The starting design was a 65-residue minibinder, modelled as two helices lying against a mycothiol acetyltransferase from Clostridium. All structures and effects on binding described here were computed, and none was measured.

Target sequence: MIIKELNCLSSKLIKDIEKLISACNKFDGVEHEINLDEGFNFNKYMNWLFVIYEGDIAVSVLSIFAPRKEEGEISACTLPSYREKGYFKKLYTRAIEELRKYNIPKKLFICPKESKTGKEVIKKNNGIYKFAEYTMKFNKNEFVRLSKYTSKLIEININELDKISKVASVIYNESLEEARSTMKNAIEAKERIQFKLMFQKNDIGMVAVHFYNSKVSIFSVGILPEYRGFGLGREMMCMVLEYLVKNNYGQIFLEVNSDNNIAFKLYKSLGFEVTTEIDYYEK

Starting binder: MVTRYFIRKMARQAYERFLKKLEEELAKAPEEDKAKVTKKLKKELYKEHDEIKDEFPPILDGGKQ

Predicted structure:
Amino acid sequence: MIIKELNCLSSKLIKDIEKLISACNKFDGVEHEINLDEGFNFNKYMNWLFVIYEGDIAVSVLSIFAPRKEEGEISACTLPSYREKGYFKKLYTRAIEELRKYNIPKKLFICPKESKTGKEVIKKNNGIYKFAEYTMKFNKNEFVRLSKYTSKLIEININELDKISKVASVIYNESLEEARSTMKNAIEAKERIQFKLMFQKNDIGMVAVHFYNSKVSIFSVGILPEYRGFGLGREMMCMVLEYLVKNNYGQIFLEVNSDNNIAFKLYKSLGFEVTTEIDYYEK
Amino acid sequence: MVTRYFIRKMARQAYERFLKKLEEELAKAPEEDKAKVTKKLKKELYKEHDEIKDEFPPILDGGKQ
């Protein structure tokens, strides 16, 4: 038995781990997405991939995804014939030590809802369910349109950067400098459309769409706090969806936290349906 | 604001683009050049990571409050 603790991966190692993940997913009937990208974590020197070999075979893997210093997201899988032999715990012990070394205070275990073995392993290791994230897909046959609008959806251009950055700073709870930098990059991105919602001559909401392989992701949905509760979020979403349907985008998705019941109900009412649930457990 | 899954999805998309391009370029490259091609494409991936991190608002429910 050989345990490896890594912050960069060779081509050979990537292939071994992909084979392991594929075998686990096939056996379990799930699409468990385990991070193998070595460069996205906030700290590039932190070990984030932990793997056990028996001979030439990778039999168990654990990956840490930590784009921010505040927390690490843990995904893992073990070959079916090697389960219940303590491999996960050996990897987890090493991962916890690494998170502590880099002063990451919070860790979350990630498990697809359909993964019975994943849930059992997490619970045996004292993981406590905290929340889920839903991916929802738009069903245009169930689209509920509005008959009139009191607001306007407008594509943001670079000339509005300073103005809209003030709104983005409030909506996304970040400094004006951070909001300006993020918004500039978003407006300039080719695979992105940034929208604002204008109501009674005030910029009061934002939403964006991202395009990848004929799929559209709607994200960063937000309304200024003092304008919530007046149906403006529904207007904004309806107008985005009308734009996307008019332009023949057939695969439209969004993500929502299970704790955001208001947004979830809104999206359901517009014709979105849950297609994927990822459960998050702490310690 | 964005979900944790959305951020992982963006990272996964960048990684998928990298793997596809790597496969294509390695199929064309002489054996002696494959390490150099891999290193070049990894640098491009890391640059894309930095751009992605600067293009999206933070995850609110555990961020910097």
């Amino acid at each position: 038995m050989i345990i490896k603790e890594l912050n960069c991966l060779s081509s050979k190692l990537i292939k071994d781990i992909e084979k392991l993940i594929s075998a686990c997913n096939k056996f379990d009937g799930v699409e468990h997405e385990i991070n193998l990208d070595e460069g996205f974590n906030f700290n590039k020197y932190m070990n984030w991939l932990f793997v056990i070999y028996e001979g030439d075979i990778a039999v168990s893997v654990l990956s840490i995804f930590a784009p921010r210093k505040e927390e690490g997201e843990i995904s893992a899988c073990t070959l079916p014939s090697y389960r219940e032999k303590g491999y996960f715990k050996k990897l987890y012990t090493r991962a916890i030590e690494e998170l502590r070394k880099y002063n990451i205070p919070k860790k979350l275990f990630i498990c697809p809802k359909e993964s019975k073995t994943g849930k059992e392993v997490i619970k045996k290791n004292n993981g406590i369910y905290k929340f889920a994230e839903y991916t929802m897909k738009f069903n245009k046959n169930e689209f509920v349109r509005l008959s009139k609008y009191t607001s306007k959806l407008i594509e943001i251009n670079i000339n509005e950067l300073d103005k809209i950055s003030k709104v983005a700073s409030v909506i996304y709870n970040e400094s004006l400098e951070e909001a300006r930098s993020t918004m500039k990059n978003a407006i300039e991105a080719k695979e992105r459309i940034q929208f604002k919602l204008m109501f009674q001559k005030n910029d009061i909401g934002m939403v964006a769409v991202h395009f990848y392989n004929s799929k559209v992701s709607i994200f960063s949905v937000g309304i200024l706090p003092e304008y919530r509760g007046f149906g403006l979020g529904r207007e904004m979403m309806c107008m985005v969806l009308e734009y996307l349907v008019k332009n023949n985008y057939g695969q439209i998705f969004l993500e929502v936290n299970s704790d955001n019941n208001i947004a979830f109900k809104l999206y359901k009412s517009l014709g979105f349906e849950v297609t994927t649930e990822i459960d998050y457990y702490e310690k | 604001m964005v979900t944790r899954y959305f951020i992982r999805k963006m990272a996964r998309q960048a990684y998928e683009r990298f793997l596809k391009k790597l496969e294509e370029e390695l199929a064309k490259a002489p054996e002696e050049d494959k390490a150099k091609v891999t290193k070049k494409l990894k640098k491009e991936l890391y640059k894309e990571h930095d751009e992605i991190k600067d293009e999206f608002p933070p995850i609110l429910d555990g961020g910097k409050q």

The binder's first helix and the loop before it made most of the contacts. Binder R4, R8 and K9 formed salt bridges with target E71, E73 and E255, respectively, while I7 and A11 rested on target F40 and F65. The second helix ran past the target loop containing E38, G39 and F40 and reached target R192 and F219.

## Mutant 1: R12→A

R12→A was predicted to be severely detrimental to binding relative to the starting design. In the first helix, R12 had lain against target E33, whereas alanine made no lasting contact. The binder shifted, losing the hydrogen bond from its K9 to target S217 and the contact of its R17 with target Y212. The long, positive side chain probably helped position the helix beside this acidic loop. The starting design remained the parent sequence.

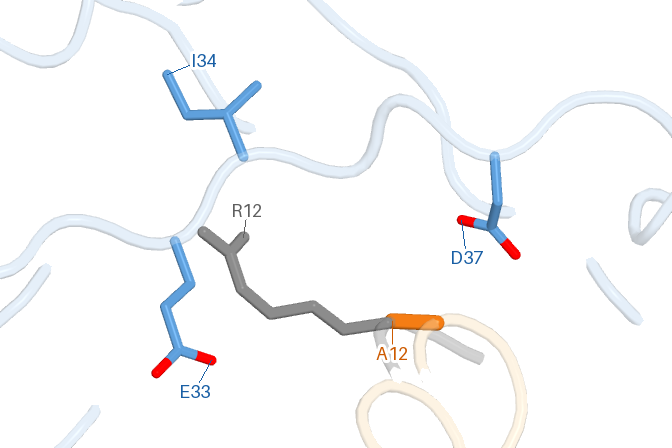
R12→A near target E33, I34 and D37, with the old side chain gray, the new one orange and target residues blue. Dashes in these pictures mark polar contacts in a single prediction; the description keeps to bonds found in a majority of the models.

## Mutant 2: K53→R

The K53→R mutant was expected to bind about as tightly as the parent sequence. In the second helix, lysine had rested on target F40 and hydrogen-bonded to the backbone of F40 and N41. Arginine kept both interactions with F40 and exchanged the N41 bond for bonds to target P67 and R68, although it approached the like-charged target K44. Either long, basic side chain apparently served, and lysine was retained.

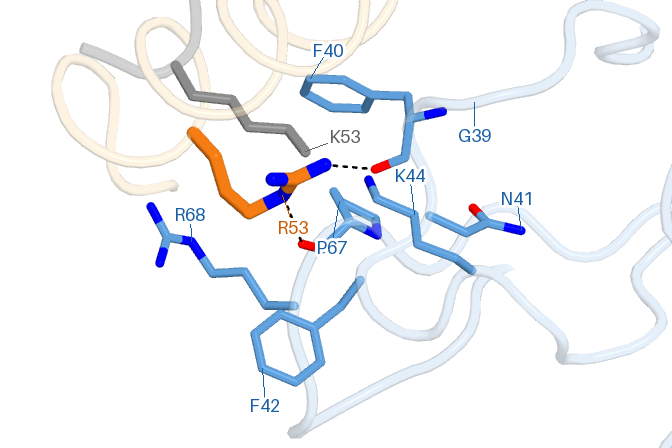
K53→R with target F40, N41, K44, P67 and R68.

## Mutant 3: R8→F

R8→F yielded a far looser binder in the prediction. R8, in the first helix, had packed against target F65 and I110, paired with E73 and hydrogen-bonded to Y280. Phenylalanine offers a nonpolar surface but can replace neither polar interaction, a plausible cause of the loss. The mutant could not be placed reliably on the target, so its contacts were unknown. The swap was dropped.

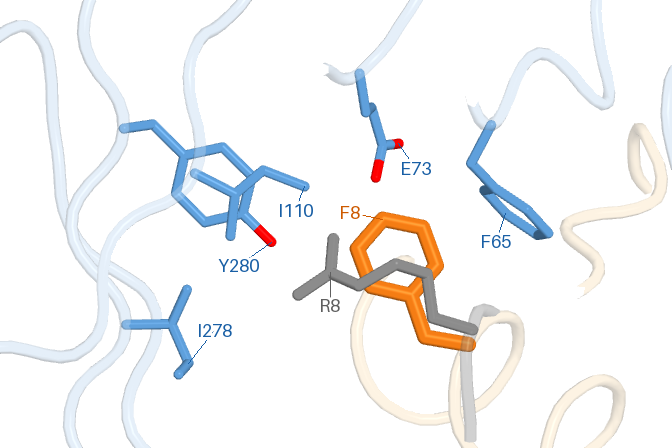
R8→F laid onto the parent pose, with target F65, E73, I110 and Y280.

## Mutant 4: V2→D

V2→D was likely to be highly detrimental to binding. In the binder's opening loop, valine had touched target F219. Aspartate instead hydrogen-bonded to target N257 and sat close to the negative E133, while neighbouring binder T3 lost its hold on target E133, E255 and V256. Charge repulsion may have displaced the loop. Valine stayed.

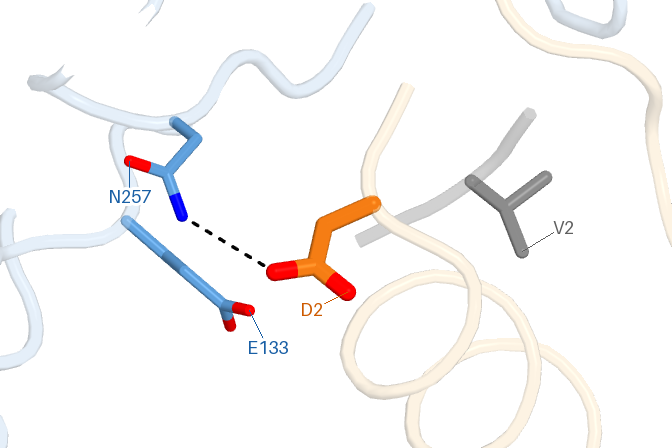
V2→D with target E133 and N257, the old binder laid onto the new pose.

## Mutant 5: K53→G

One would have expected the K53→G mutant to bind more weakly than the parent sequence. Glycine gave up lysine's contacts with target F40 and N41 and only grazed R68. Binder I7 also came away from target F40 and F65, although binder F56 gained contacts with F65 and P67. Together with the tolerated arginine, this suggested that the position needed a side chain able to reach the target loop. The parent sequence was unchanged.

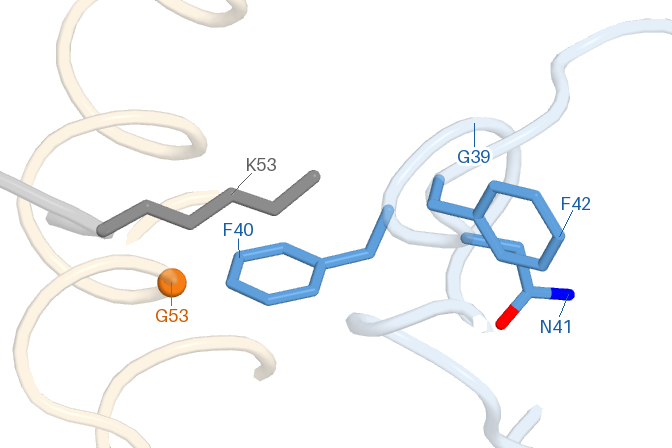
K53→G beside target G39, F40, N41 and F42.

## Mutant 6: F56→E

F56→E gave a looser binder, according to the model. Late in the second helix, the phenylalanine ring had lain against target R192 and F219. Glutamate turned to target P67 and R68, forming a salt bridge with the latter. An ion pair evidently did not compensate for the lost aromatic packing, and the swap was not kept.

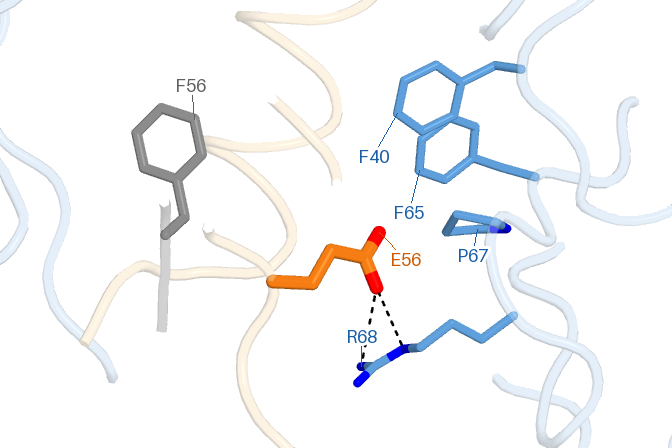
F56→E with target F40, F65, P67 and R68, the old binder laid onto the new pose.

## Mutant 7: M1→K

M1→K was predicted to be neutral for binding. The terminal methionine had only brushed target I171, Y172 and S220, while lysine packed on Y172 and formed a salt bridge with E174. Losses elsewhere, including the contact of binder R8 with target I110, may have offset this gain, and salt bridges at flexible chain ends often contribute little. Methionine was retained.

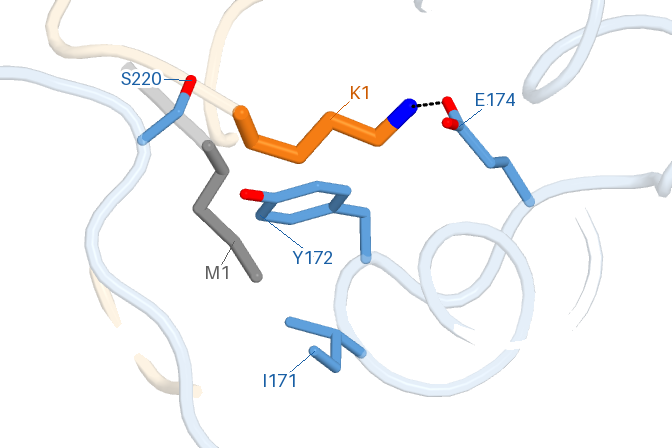
M1→K near target I171, Y172, E174 and S220.

## Mutant 8: G62→Y

The G62→Y mutant was expected to bind less tightly than the parent sequence. Glycine, in the binder's tail, had made no persistent contact, whereas tyrosine lay against target F131 and N257. These added contacts did not explain the decline; perhaps the tail needed glycine's flexibility. The swap was discarded.

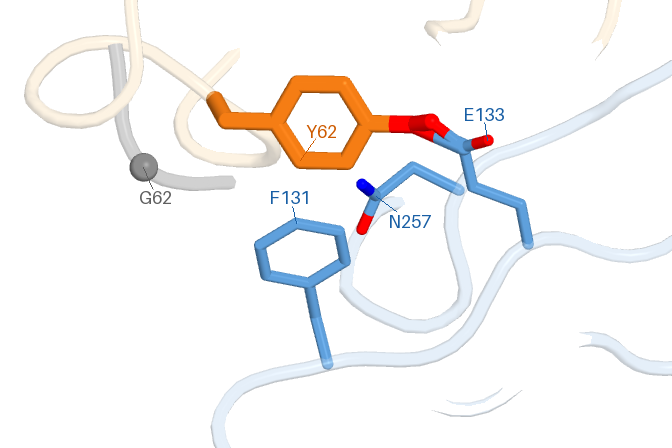
G62→Y with target F131, E133 and N257, the old binder laid onto the new pose.

## Mutant 9: K42→Q

K42→Q yielded a binder computed to be roughly equivalent to the parent sequence. This second-helix position traded a salt bridge with target E38 for a hydrogen bond to the backbone of target L9. The charge pair therefore seemed replaceable, though replacing it brought no advantage, and lysine stayed.

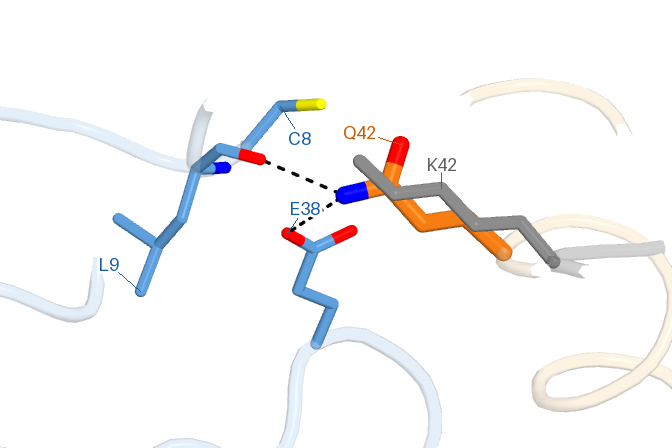
K42→Q near target C8, L9 and E38.

## Mutant 10: H49→Y

H49→Y was predicted to benefit binding. Histidine, in the second helix, had packed on target G39 and F40 and hydrogen-bonded to the backbone of G39. Tyrosine preserved the packing but bonded to the backbone of E38 instead. In the first helix, binder R8 gained contacts with target N35, and Y15 with target L9. The longer aromatic side chain may have seated the binder better against this loop, despite some hydrogen bonds lost elsewhere. This mutant became the parent sequence.

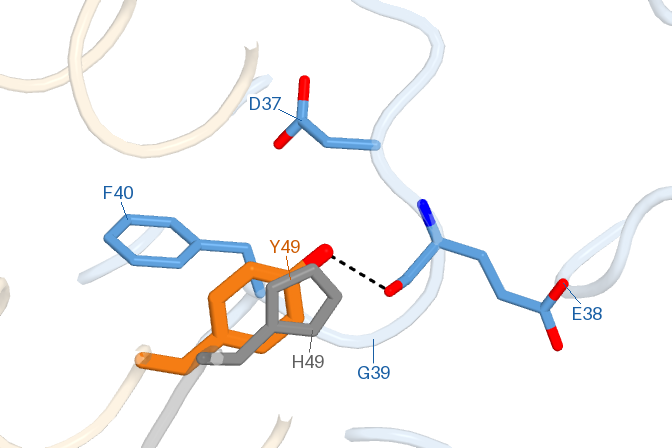
H49→Y against target D37, E38, G39 and F40.

## Mutant 11: P57→L

One would have expected P57→L to bind more tightly than the new parent sequence. In that parent, the proline at the end of the second helix had made a backbone hydrogen bond to target R68. Leucine instead packed against target P67, while binder Q13 gained a hydrogen bond to target H210 and binder E55 reached target T182. Both the nonpolar contact and release from proline's rigid backbone could have helped. The swap was carried forward alongside H49→Y.

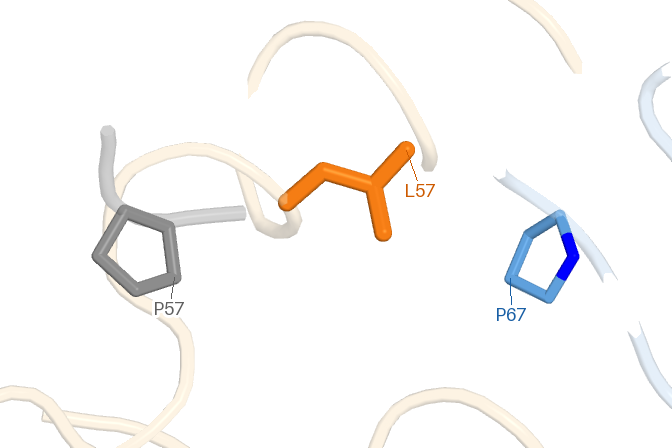
P57→L with target P67, the old binder laid onto the new pose.

## Mutant 12: Y5→A

Y5→A produced a binder predicted to match the parent sequence. At the start of the first helix, tyrosine had hydrogen-bonded to target E33 and touched E33, E255 and I278. Alanine kept only the backbone hydrogen bond to target E133, while binder F6 gained a contact with E255. The ring thus appeared dispensable despite its reach. With nothing gained, tyrosine remained.

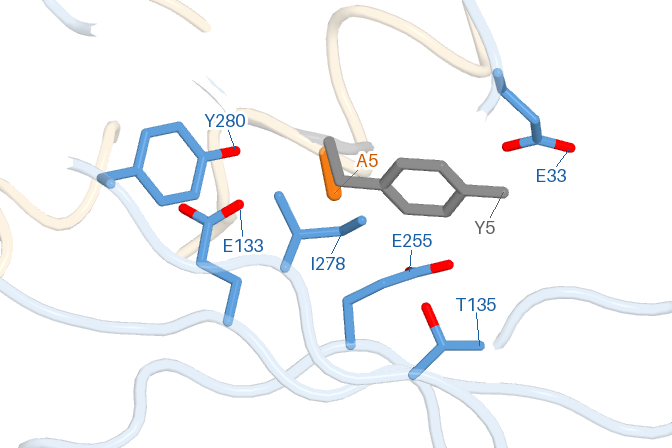
Y5→A with target E33, E133, E255 and I278.

## Mutant 13: L57→F

L57→F was likely to be neutral for binding. Phenylalanine kept leucine's contact with target P67 and extended to R68, but binder I7 parted from target F65 and binder R12 from target E33. The site seemed to accept either nonpolar side chain without rewarding extra bulk. Leucine was kept.

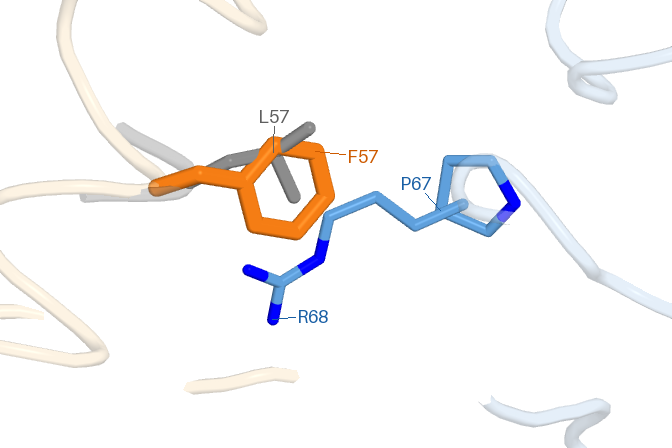
L57→F beside target P67 and R68.

## Mutant 14: Q13→E

The Q13→E mutant was expected to bind about as well as the parent sequence. At this first-helix position, glutamine and glutamate both hydrogen-bonded to target H210 and lay against Y212. Their shared shape and ability to accept a hydrogen bond presumably mattered more than charge. Glutamine stayed.

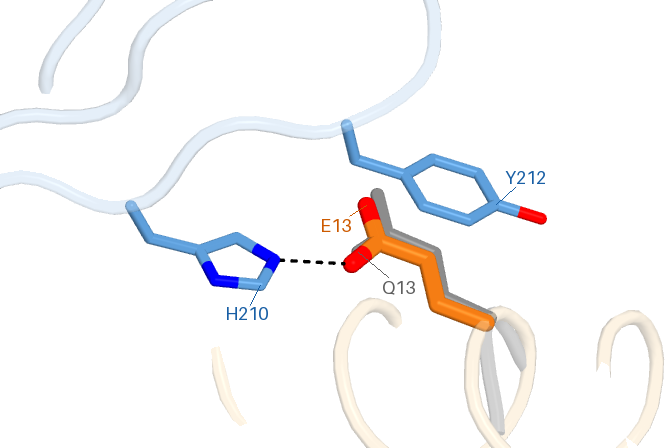
Q13→E with target H210 and Y212.

## Mutant 15: K53→G

K53→G, now applied to the parent sequence carrying Y49 and L57, gave a much looser binder in the prediction. Lysine had hydrogen-bonded to the backbone of target F40 and packed on both F40 and P67; glycine made only glancing contact with F40. Binder R8 also lost its packing on target N35 and I110, and A11 left target F65. As before, removing this side chain seemed to unsettle the first helix as well, perhaps aided by glycine's poor helix-forming tendency. The swap was rejected.

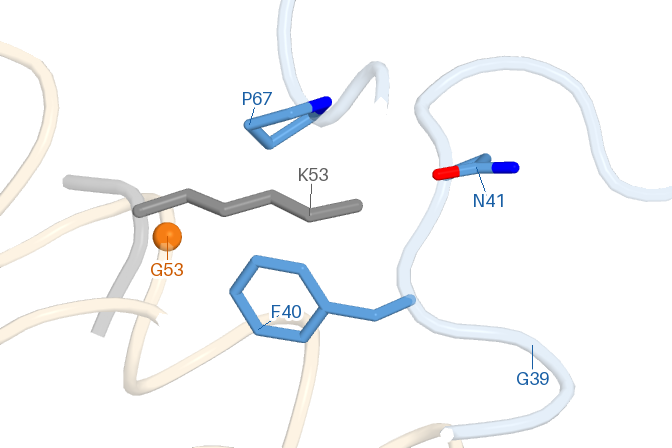
K53→G near target G39, F40, N41 and P67.

## The resulting design

The best design carried H49→Y/P57→L. Its modelled interface was confident, and it was predicted to bind far better than the starting design.

Final binder: MVTRYFIRKMARQAYERFLKKLEEELAKAPEEDKAKVTKKLKKELYKEYDEIKDEFLPILDGGKQ

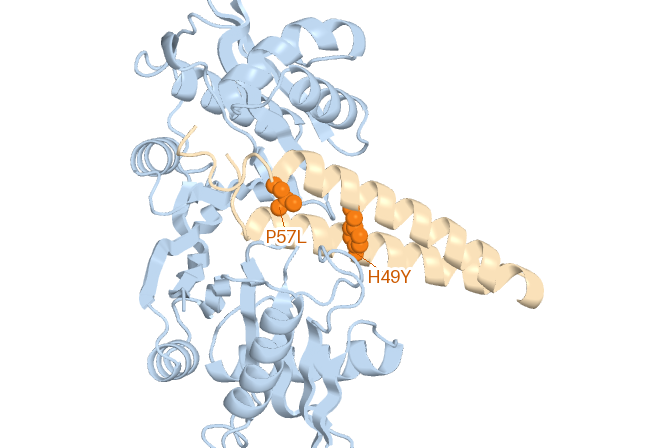
The final complex, with the target pale blue, the binder pale orange and the side chains that differ from the start as orange spheres.

The predictions favored long, basic side chains at binder positions 8 and 12, facing target E73 and E33, and lysine or arginine at 53 to reach the backbone of target F40. They also favored tyrosine at 49 against target G39 and F40, phenylalanine at 56 against F219, and leucine or phenylalanine at 57 against P67. Binder R4, I7, K9 and A11 held their salt bridges or nonpolar contacts in the final model, but were never varied. Positions 1, 5, 13 and 42 tolerated the swaps tried.

The changes to avoid, by the same predictions, were truncating position 12 or 53, replacing R8 with phenylalanine, placing an acid at 2 or 56, and putting tyrosine in place of G62. A new salt bridge or extra contact did not by itself ensure tighter predicted binding; both gains came from fitting aromatic or nonpolar side chains of the second helix against the target's loops.